Nanobody variants against a DUF6378 domain-containing protein

An arginine on a helix of the target, a DUF6378 domain-containing protein, marked the site where the nanobody's CDR3 loop met a largely helical surface of charged and hydrophobic side chains. All structures and all effects on binding described here were computed, not measured.

Target sequence: MSGETMLRHAASVVAERRKIYGEPAAAMAVVARRWSITLGRPITPAEVVLCLIDLKLARLGHDPKHQDSILDIAGYAAVLQEVGR

Starting nanobody: EVQLVESGGGLVQPGGSLRLSCAASGFEIEFRDMYWVRQAPGKGLEWVSEIAYADGSTKYPQSVRGRFTISRDNAKNTLYLQMNSLRPEDTAVYYCAKHEPGSFFSPFGGGPLVRGQGTLVTVSS

The predicted pose of the binder on its target:
């Protein structure tokens, strides 16, 4: 699969998720509030997205070719743009 | 909204052919593994074909291999099942299907299988 095709695939999945689960920015804000309680300090939606990317990077450290994790990172990068800007 | 709408079913004699269509909306079939499944009267769901998004490869169980062909037209966002040499045991409701994606908090990968309303194929003399 080419890099361009992978990016188009990620865009398609992100769009479908939005239709099913709603706006990712709102979902990340909910998690940020929960994690702020858990960690005892303010956590931002951008920090949530970065931590989710870190989870995928840990999986890729084990298997650098794991395609679903590569796709997820592309999707989270798009979400990071939406919550950070 | 995500929808799958099957059509093309009907009554056909043994040895005949039918072509089923599945119009997809709300997502791009180009980027999904797509399936046909069927449910014969009084039985559970049976997988009858798969087309993989990555390389377009196709898979069939022995019961239909050589007789059924799955294909897609990405420009029309439509999945097809060509059924040849039909037998009475092919009588079933046919559904196109795909996996629902997980949420943004879940890994990419298969969620539950979702399907349309189905189209009835009856093979009898």
């Amino acid at each position: 699969m080419s890099g361009e095709t992978m990016l188009r695939h990620a865009a398609s999945v992100v769009a479908e998720r939005r239709k099913i689960y709603g706006e990712p920015a709102a979902a990340m804000a909910v998690v940020a509030r929960r994690w702020s309680i858990t960690l005892g300090r303010p956590i931002t939606p951008a920090e949530v997205v970065l931590c989710l990317i870190d989870l995928k990077l840990a999986r890729l450290g084990h298997d650098p070719k794991h395609q679903d994790s590569i796709l997820d990172i592309a999707g989270y990068a798009a979400v990071l743009q939406e919550v950070g800007r | 909204e995500v929808q799958l709408v099957e059509s093309g079913g009907g009554l056909v004699q043994p040895g005949g052919s039918l072509r089923l269509s599945c119009a997809a909306s709300g997502f791009e079939i180009e980027f999904r593994d797509m399936y046909w499944v069927r449910q014969a009267p009084g039985k559970g769901l049976e997988w009858v074909s798969e087309i993989a998004y990555a390389d377009g490869s196709t898979k069939y169980p022995q019961s239909v291999r050589g007789r059924f062909t799955i294909s897609r037209d990405n420009a029309k966002n439509t999945l097809y099942l060509q059924m040849n040499s039909l037998r009475p045991e092919d009588t079933a409701v046919y559904y196109c299907a795909k996996h629902e994606p997980g949420s943004f908090f879940s890994p990419f990968g298969g969620g539950p299988l979702v399907r349309g309303q189905g189209t009835l194929v009856t093979v009898s003399s």

That arginine, target Arg17, lay against binder Pro101, Gly102 and Phe104. Beside it, target Glu16 formed salt bridges with binder Arg32 and Lys98, while CDR1 and CDR2 reached toward the target's N-terminus. Numbering is sequential along each chain and follows no antibody scheme. Each trial was built on and compared with the current lead, initially the starting nanobody.

1. S103D placed an acid in CDR3, where binder Ser103 had rested against target Tyr21. The change was predicted to be harmless but brought no gain, and it was not kept. Asp103 left target Tyr21 and only grazed target Arg17, so the added charge apparently found no useful partner.

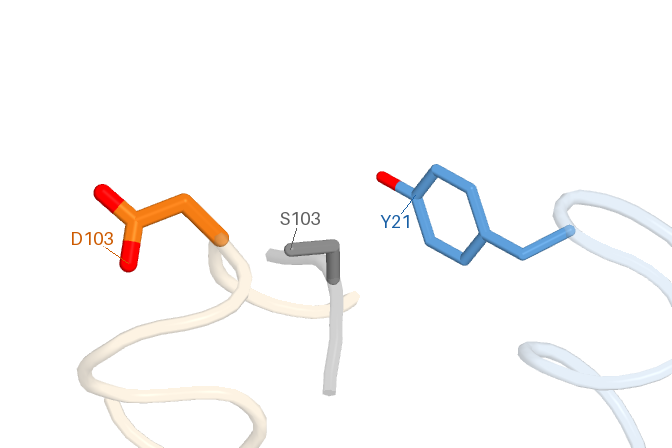
S103D beside target Tyr21, with the old side chain in gray, the new one in orange and the target in blue. In every panel, a dashed line is a polar contact in that particular model; the text follows the consensus of the predictions, so the two can differ.

2. P101M replaced a CDR3 proline that lay against target Glu16, Arg17 and Ile20 and hydrogen-bonded through its backbone to target Tyr21. Predicted binding was weaker, and the proline stayed. The variant could not be placed reliably on the target, leaving its contacts unknown. Proline restricts the backbone, so a flexible methionine may have supported the loop's shape less well.

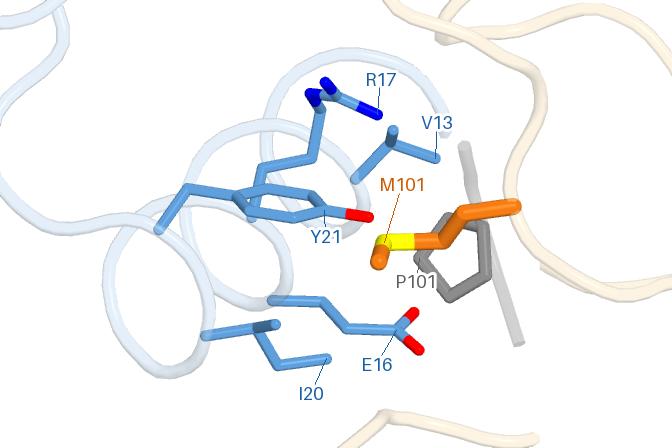
P101M shown with target Val13, Glu16, Arg17, Ile20 and Tyr21.

3. F31W enlarged a CDR1 ring. Binder Phe31 had touched target Arg8, His9 and Ser12, with a backbone hydrogen bond to His9. The change was predicted to be helpful and entered the current lead. Trp31 retained the Arg8 contact and the backbone bond. Binder Tyr53, Ala54 and Pro101 gained contacts with target Thr5, Met1 and Val13, respectively, although polar links were lost, including the salt bridge from binder Glu30 to target Arg8. Similar shifts had accompanied S103D without benefit, so they do not by themselves explain the gain.

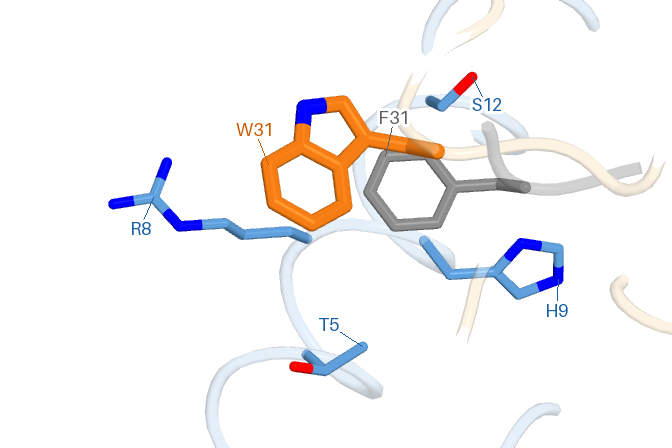
F31W shown with target Thr5, Arg8, His9 and Ser12.

4. W31Q exchanged the binder's indole, which leaned on target Arg8, for an amide. This was predicted to be harmful, and tryptophan was retained. Gln31 touched target Arg8, His9 and Ser12 and added a hydrogen bond to the His9 backbone. A flat ring against the arginine was probably worth more than these additional contacts.

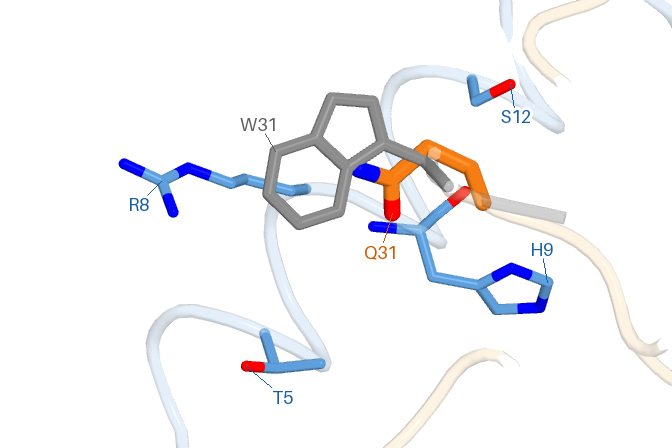
W31Q near target Thr5, Arg8, His9 and Ser12.

5. K98N put a shorter, neutral residue at the base of CDR3, where binder Lys98 had formed a salt bridge with target Glu16. Predicted binding was much weaker, so the lysine remained. No dependable model of the bound variant emerged. Loss of the charge pair was a plausible cause, since asparagine has neither the charge nor the reach of lysine.

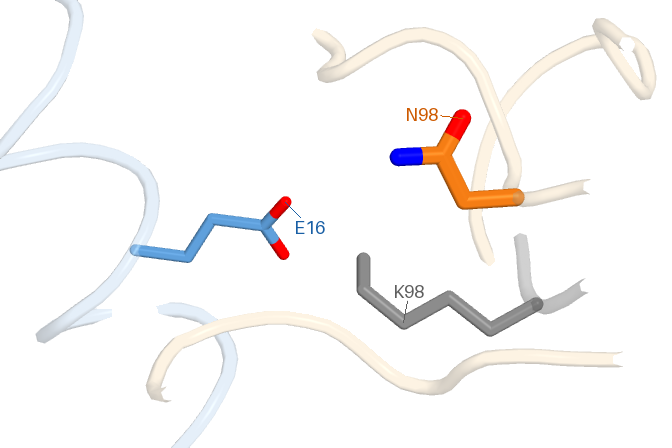
K98N shown with target Glu16.

6. F104W enlarged a CDR3 aromatic residue that, in the model of the current lead, touched only target Leu52. Predicted binding became much stronger, and the change was carried forward alongside F31W. Trp104 lay among target Val14, Arg17, Arg18, Pro24, Ala27 and Val79. Its side chain hydrogen-bonded to the backbone of target Gly22, and its own backbone to target Tyr76. The backbones of binder Pro101 and Ser103 also gained bonds to target Arg17. The indole seemed to suit this pocket by combining a broad nonpolar face with an NH donor, which the phenyl ring lacks.

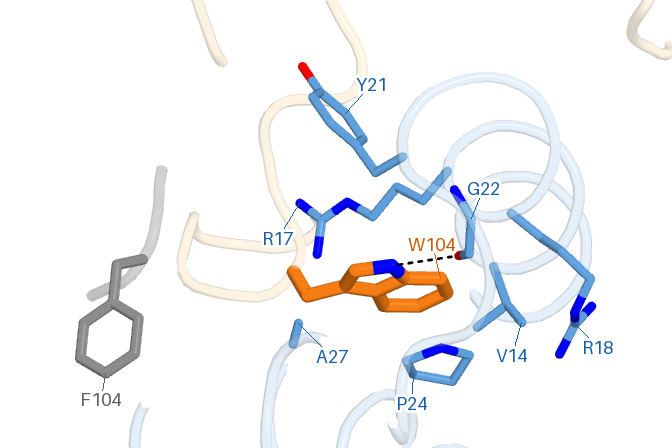
F104W, with the old binder laid onto the new pose, among target Val14, Arg17, Arg18, Tyr21, Gly22, Pro24 and Ala27.

7. W104I substituted a branched aliphatic side chain for the binder indole that spanned the pocket around target Arg17, Pro24 and Val79. The change was predicted to be very harmful and was set aside. Ile104 kept the backbone bond to target Tyr76 but packed only against target Met28, and the bond to target Gly22 disappeared. Hydrophobicity alone appeared insufficient here.

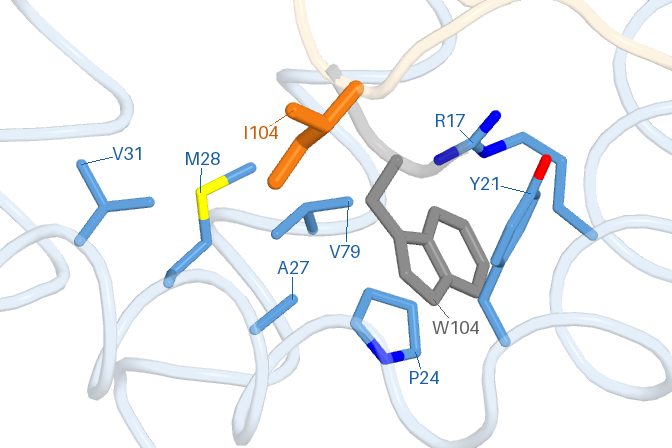
W104I among target Arg17, Tyr21, Pro24, Ala27, Met28, Val31 and Val79.

8. F108N altered another CDR3 ring, which contacted target Val13, Arg17, Leu71, Asp72, Gly75 and Tyr76 while its backbone bonded to Asp72. The variant had much weaker predicted binding, and the current lead stood. Asn108 touched target Asp68 and Asp72 and hydrogen-bonded to the latter, while binder Pro101 and Ser103 lost their backbone bonds to target Arg17. A small polar group probably could not replace a ring that bridged separate helical stretches of the target.

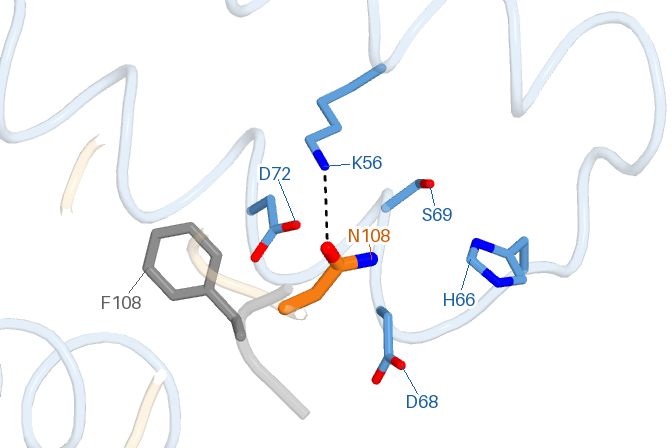
F108N, with the old binder laid onto the new pose, near target Lys56, His66, Asp68, Ser69 and Asp72.

9. W31Y introduced a phenol where binder Trp31 lay against target Arg8 and bonded through its backbone to target His9. Predicted binding was essentially unchanged, and Trp31 stayed in the current lead. Tyr31 reproduced those interactions with no shifts elsewhere, suggesting that either ring could provide the surface this position needed.

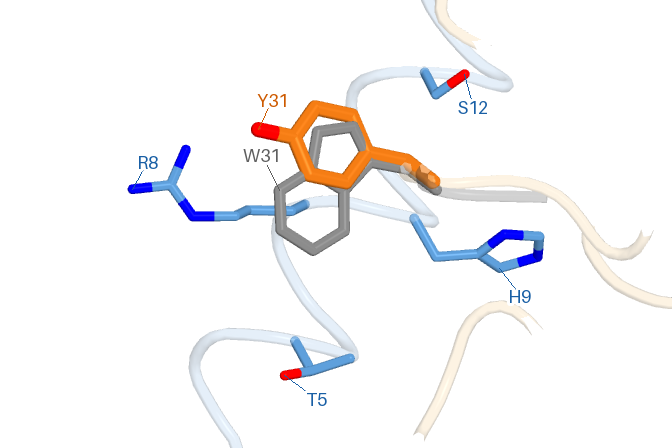
W31Y beside target Thr5, Arg8, His9 and Ser12.

10. W104V placed a small branched residue where binder Trp104 had filled its pocket and bonded to target Gly22. Much weaker binding was predicted, and the change was dropped. Val104 retained only the backbone bond to target Tyr76, and binder Pro101 and Ser103 no longer bonded to target Arg17. As with isoleucine, the side chain was probably too small, and it offered no hydrogen-bond donor.

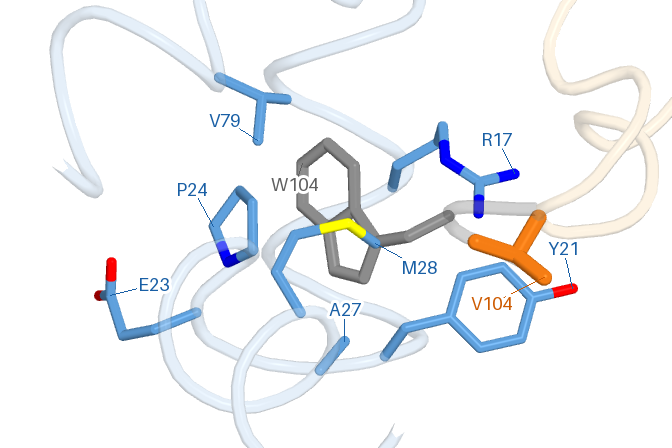
W104V among target Arg17, Tyr21, Glu23, Pro24, Ala27, Met28 and Val79.

11. Y53S kept a hydroxyl but removed the CDR2 ring that covered target Met1, Thr5 and His9. This was predicted to be very harmful, so the tyrosine was kept. Ser53 made only glancing contact with target Met1 and His9. The value of tyrosine here seemed to lie in the reach and surface of its ring.

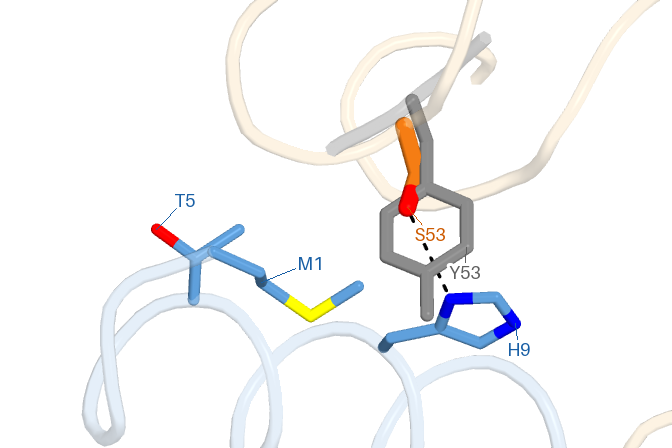
Y53S shown with target Met1, Thr5 and His9.

12. Y53K put a long, positively charged side chain in place of the same binder ring over target Met1, Thr5 and His9. Predicted binding was again much weaker, leaving the current lead as it was. Lys53 touched target His9 and formed a salt bridge with target Asp68, but binder Ala54 lost target Met1, and binder Pro101 and Ser103 lost their bonds to target Arg17. The new charge pair apparently did not repay the lost packing and hydrogen bonds.

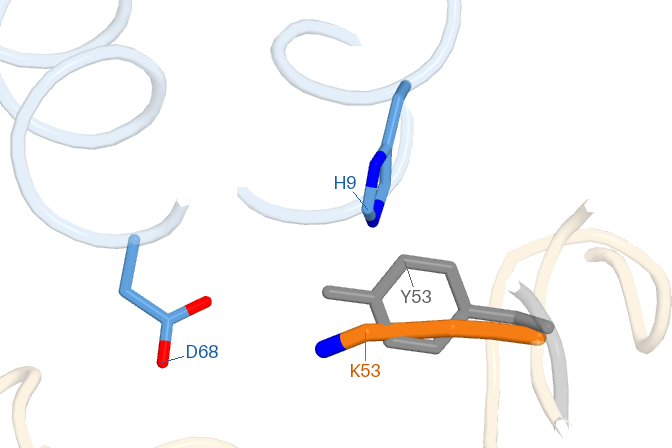
Y53K, with the old binder laid onto the new pose, near target His9 and Asp68.

13. R32Y replaced a CDR1 arginine that lay along target Ser12 and Val13, hydrogen-bonded to the side chain and backbone of Ser12, and paired with target Glu16. The change was predicted to be very harmful and was not adopted. Tyr32 offered only a hydrogen bond to Glu16. Binder Val2 also lost contact with that glutamate, and binder Gly26 lost its backbone bond to target Lys19. Together with K98N, this suggested that target Glu16 was best met by positive charges.

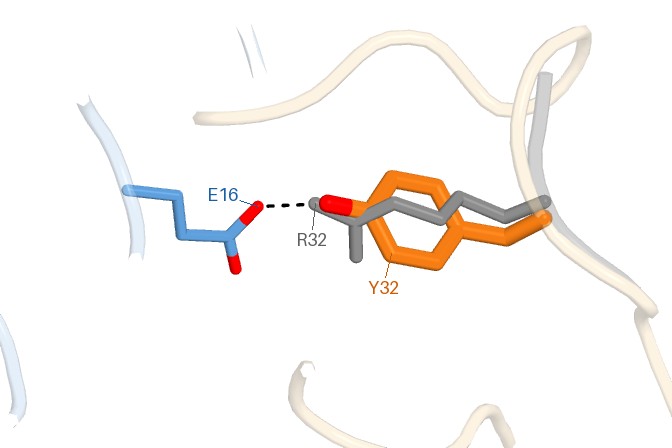
R32Y, with the old binder laid onto the new pose, beside target Glu16.

14. W31E introduced an acid where the binder's indole had rested on target Arg8. Predicted binding was much weaker, and Trp31 remained. Glu31 formed no salt bridge with the arginine, making only a backbone hydrogen bond to target Ser12. Binder Tyr53 and Ala54 lost target Met1, and binder Gly26 lost its bond to target Lys19. Trading the ring for a charge may have unsettled both CDR1 and CDR2.

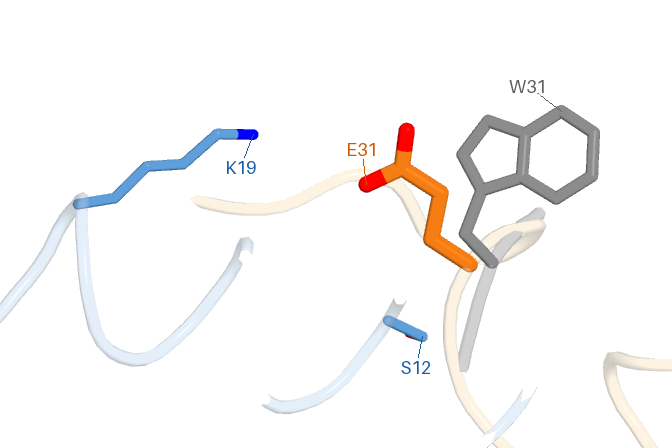
W31E, with the old binder laid onto the new pose, near target Ser12 and Lys19.

15. W104D put a short acid in place of binder Trp104, whose contacts included target Arg17 and Arg18 as well as nonpolar residues. The change was predicted to be very harmful and was discarded. Asp104 formed a salt bridge with target Arg17 and kept the backbone bond to target Tyr76, but gave up the pocket contacts. Filling this space appeared to matter more than matching the charge beside it.

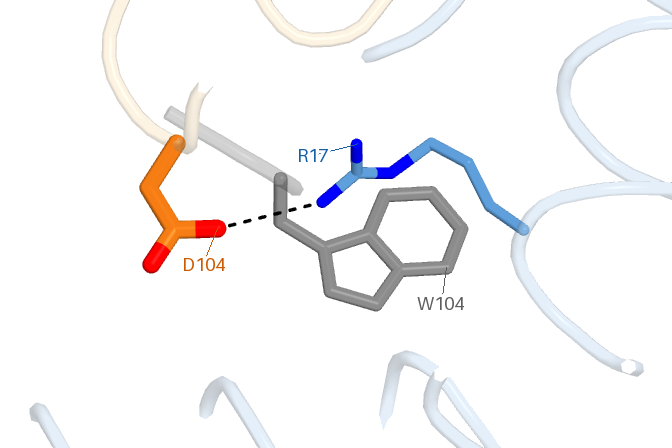
W104D shown with target Arg17.

16. G109S added a small polar side chain in CDR3, where binder Gly109 had only brushed target His9, Leu71 and Asp72. Predicted binding was stronger, and the variant became the current lead. Ser109 hydrogen-bonded to target Asp68, and binder Trp31 gained contact with target Thr5. The hydroxyl probably helped by reaching an available carboxylate without displacing other interactions.

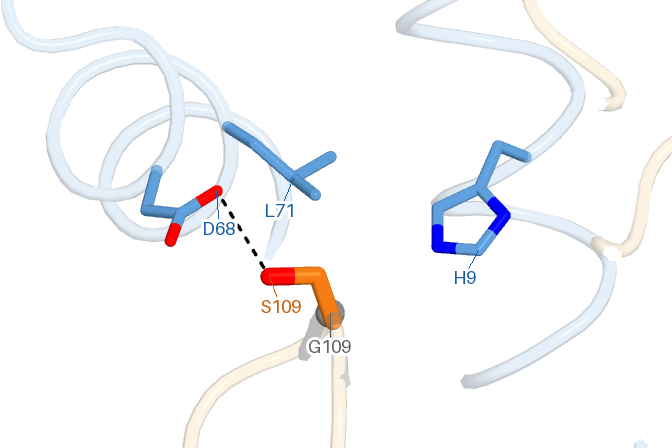
G109S near target His9, Asp68 and Leu71.

The best design overall carried F31W+F104W+G109S. Its predicted binding was much stronger than that of the starting nanobody, and its interface was modelled with confidence.

Final nanobody: EVQLVESGGGLVQPGGSLRLSCAASGFEIEWRDMYWVRQAPGKGLEWVSEIAYADGSTKYPQSVRGRFTISRDNAKNTLYLQMNSLRPEDTAVYYCAKHEPGSWFSPFSGGPLVRGQGTLVTVSS

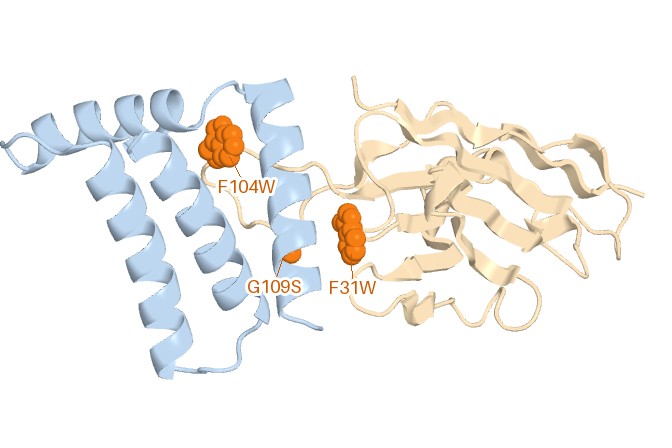
The whole final complex, with the target in pale blue, the binder in pale orange and the side chains that differ from the start as orange spheres.

Against this target, the predictions favored a binder built around aromatic side chains. In CDR3, these were tryptophan at position 104, filling the pocket beside target Arg17 and bonding to target Gly22, and phenylalanine at 108, spanning target Val13 and Tyr76. Near the target's N-terminus, they were tyrosine at binder position 53 and tryptophan or tyrosine at 31. The favored polar features were binder Arg32 and Lys98 facing target Glu16, binder Ser109 facing target Asp68, and a CDR3 loop that kept Pro101 and offered its backbone to target Arg17. The predictions disfavored removing either positive charge or trading the rings for smaller aliphatic, polar or charged side chains, even when the replacement made a new hydrogen bond or salt bridge.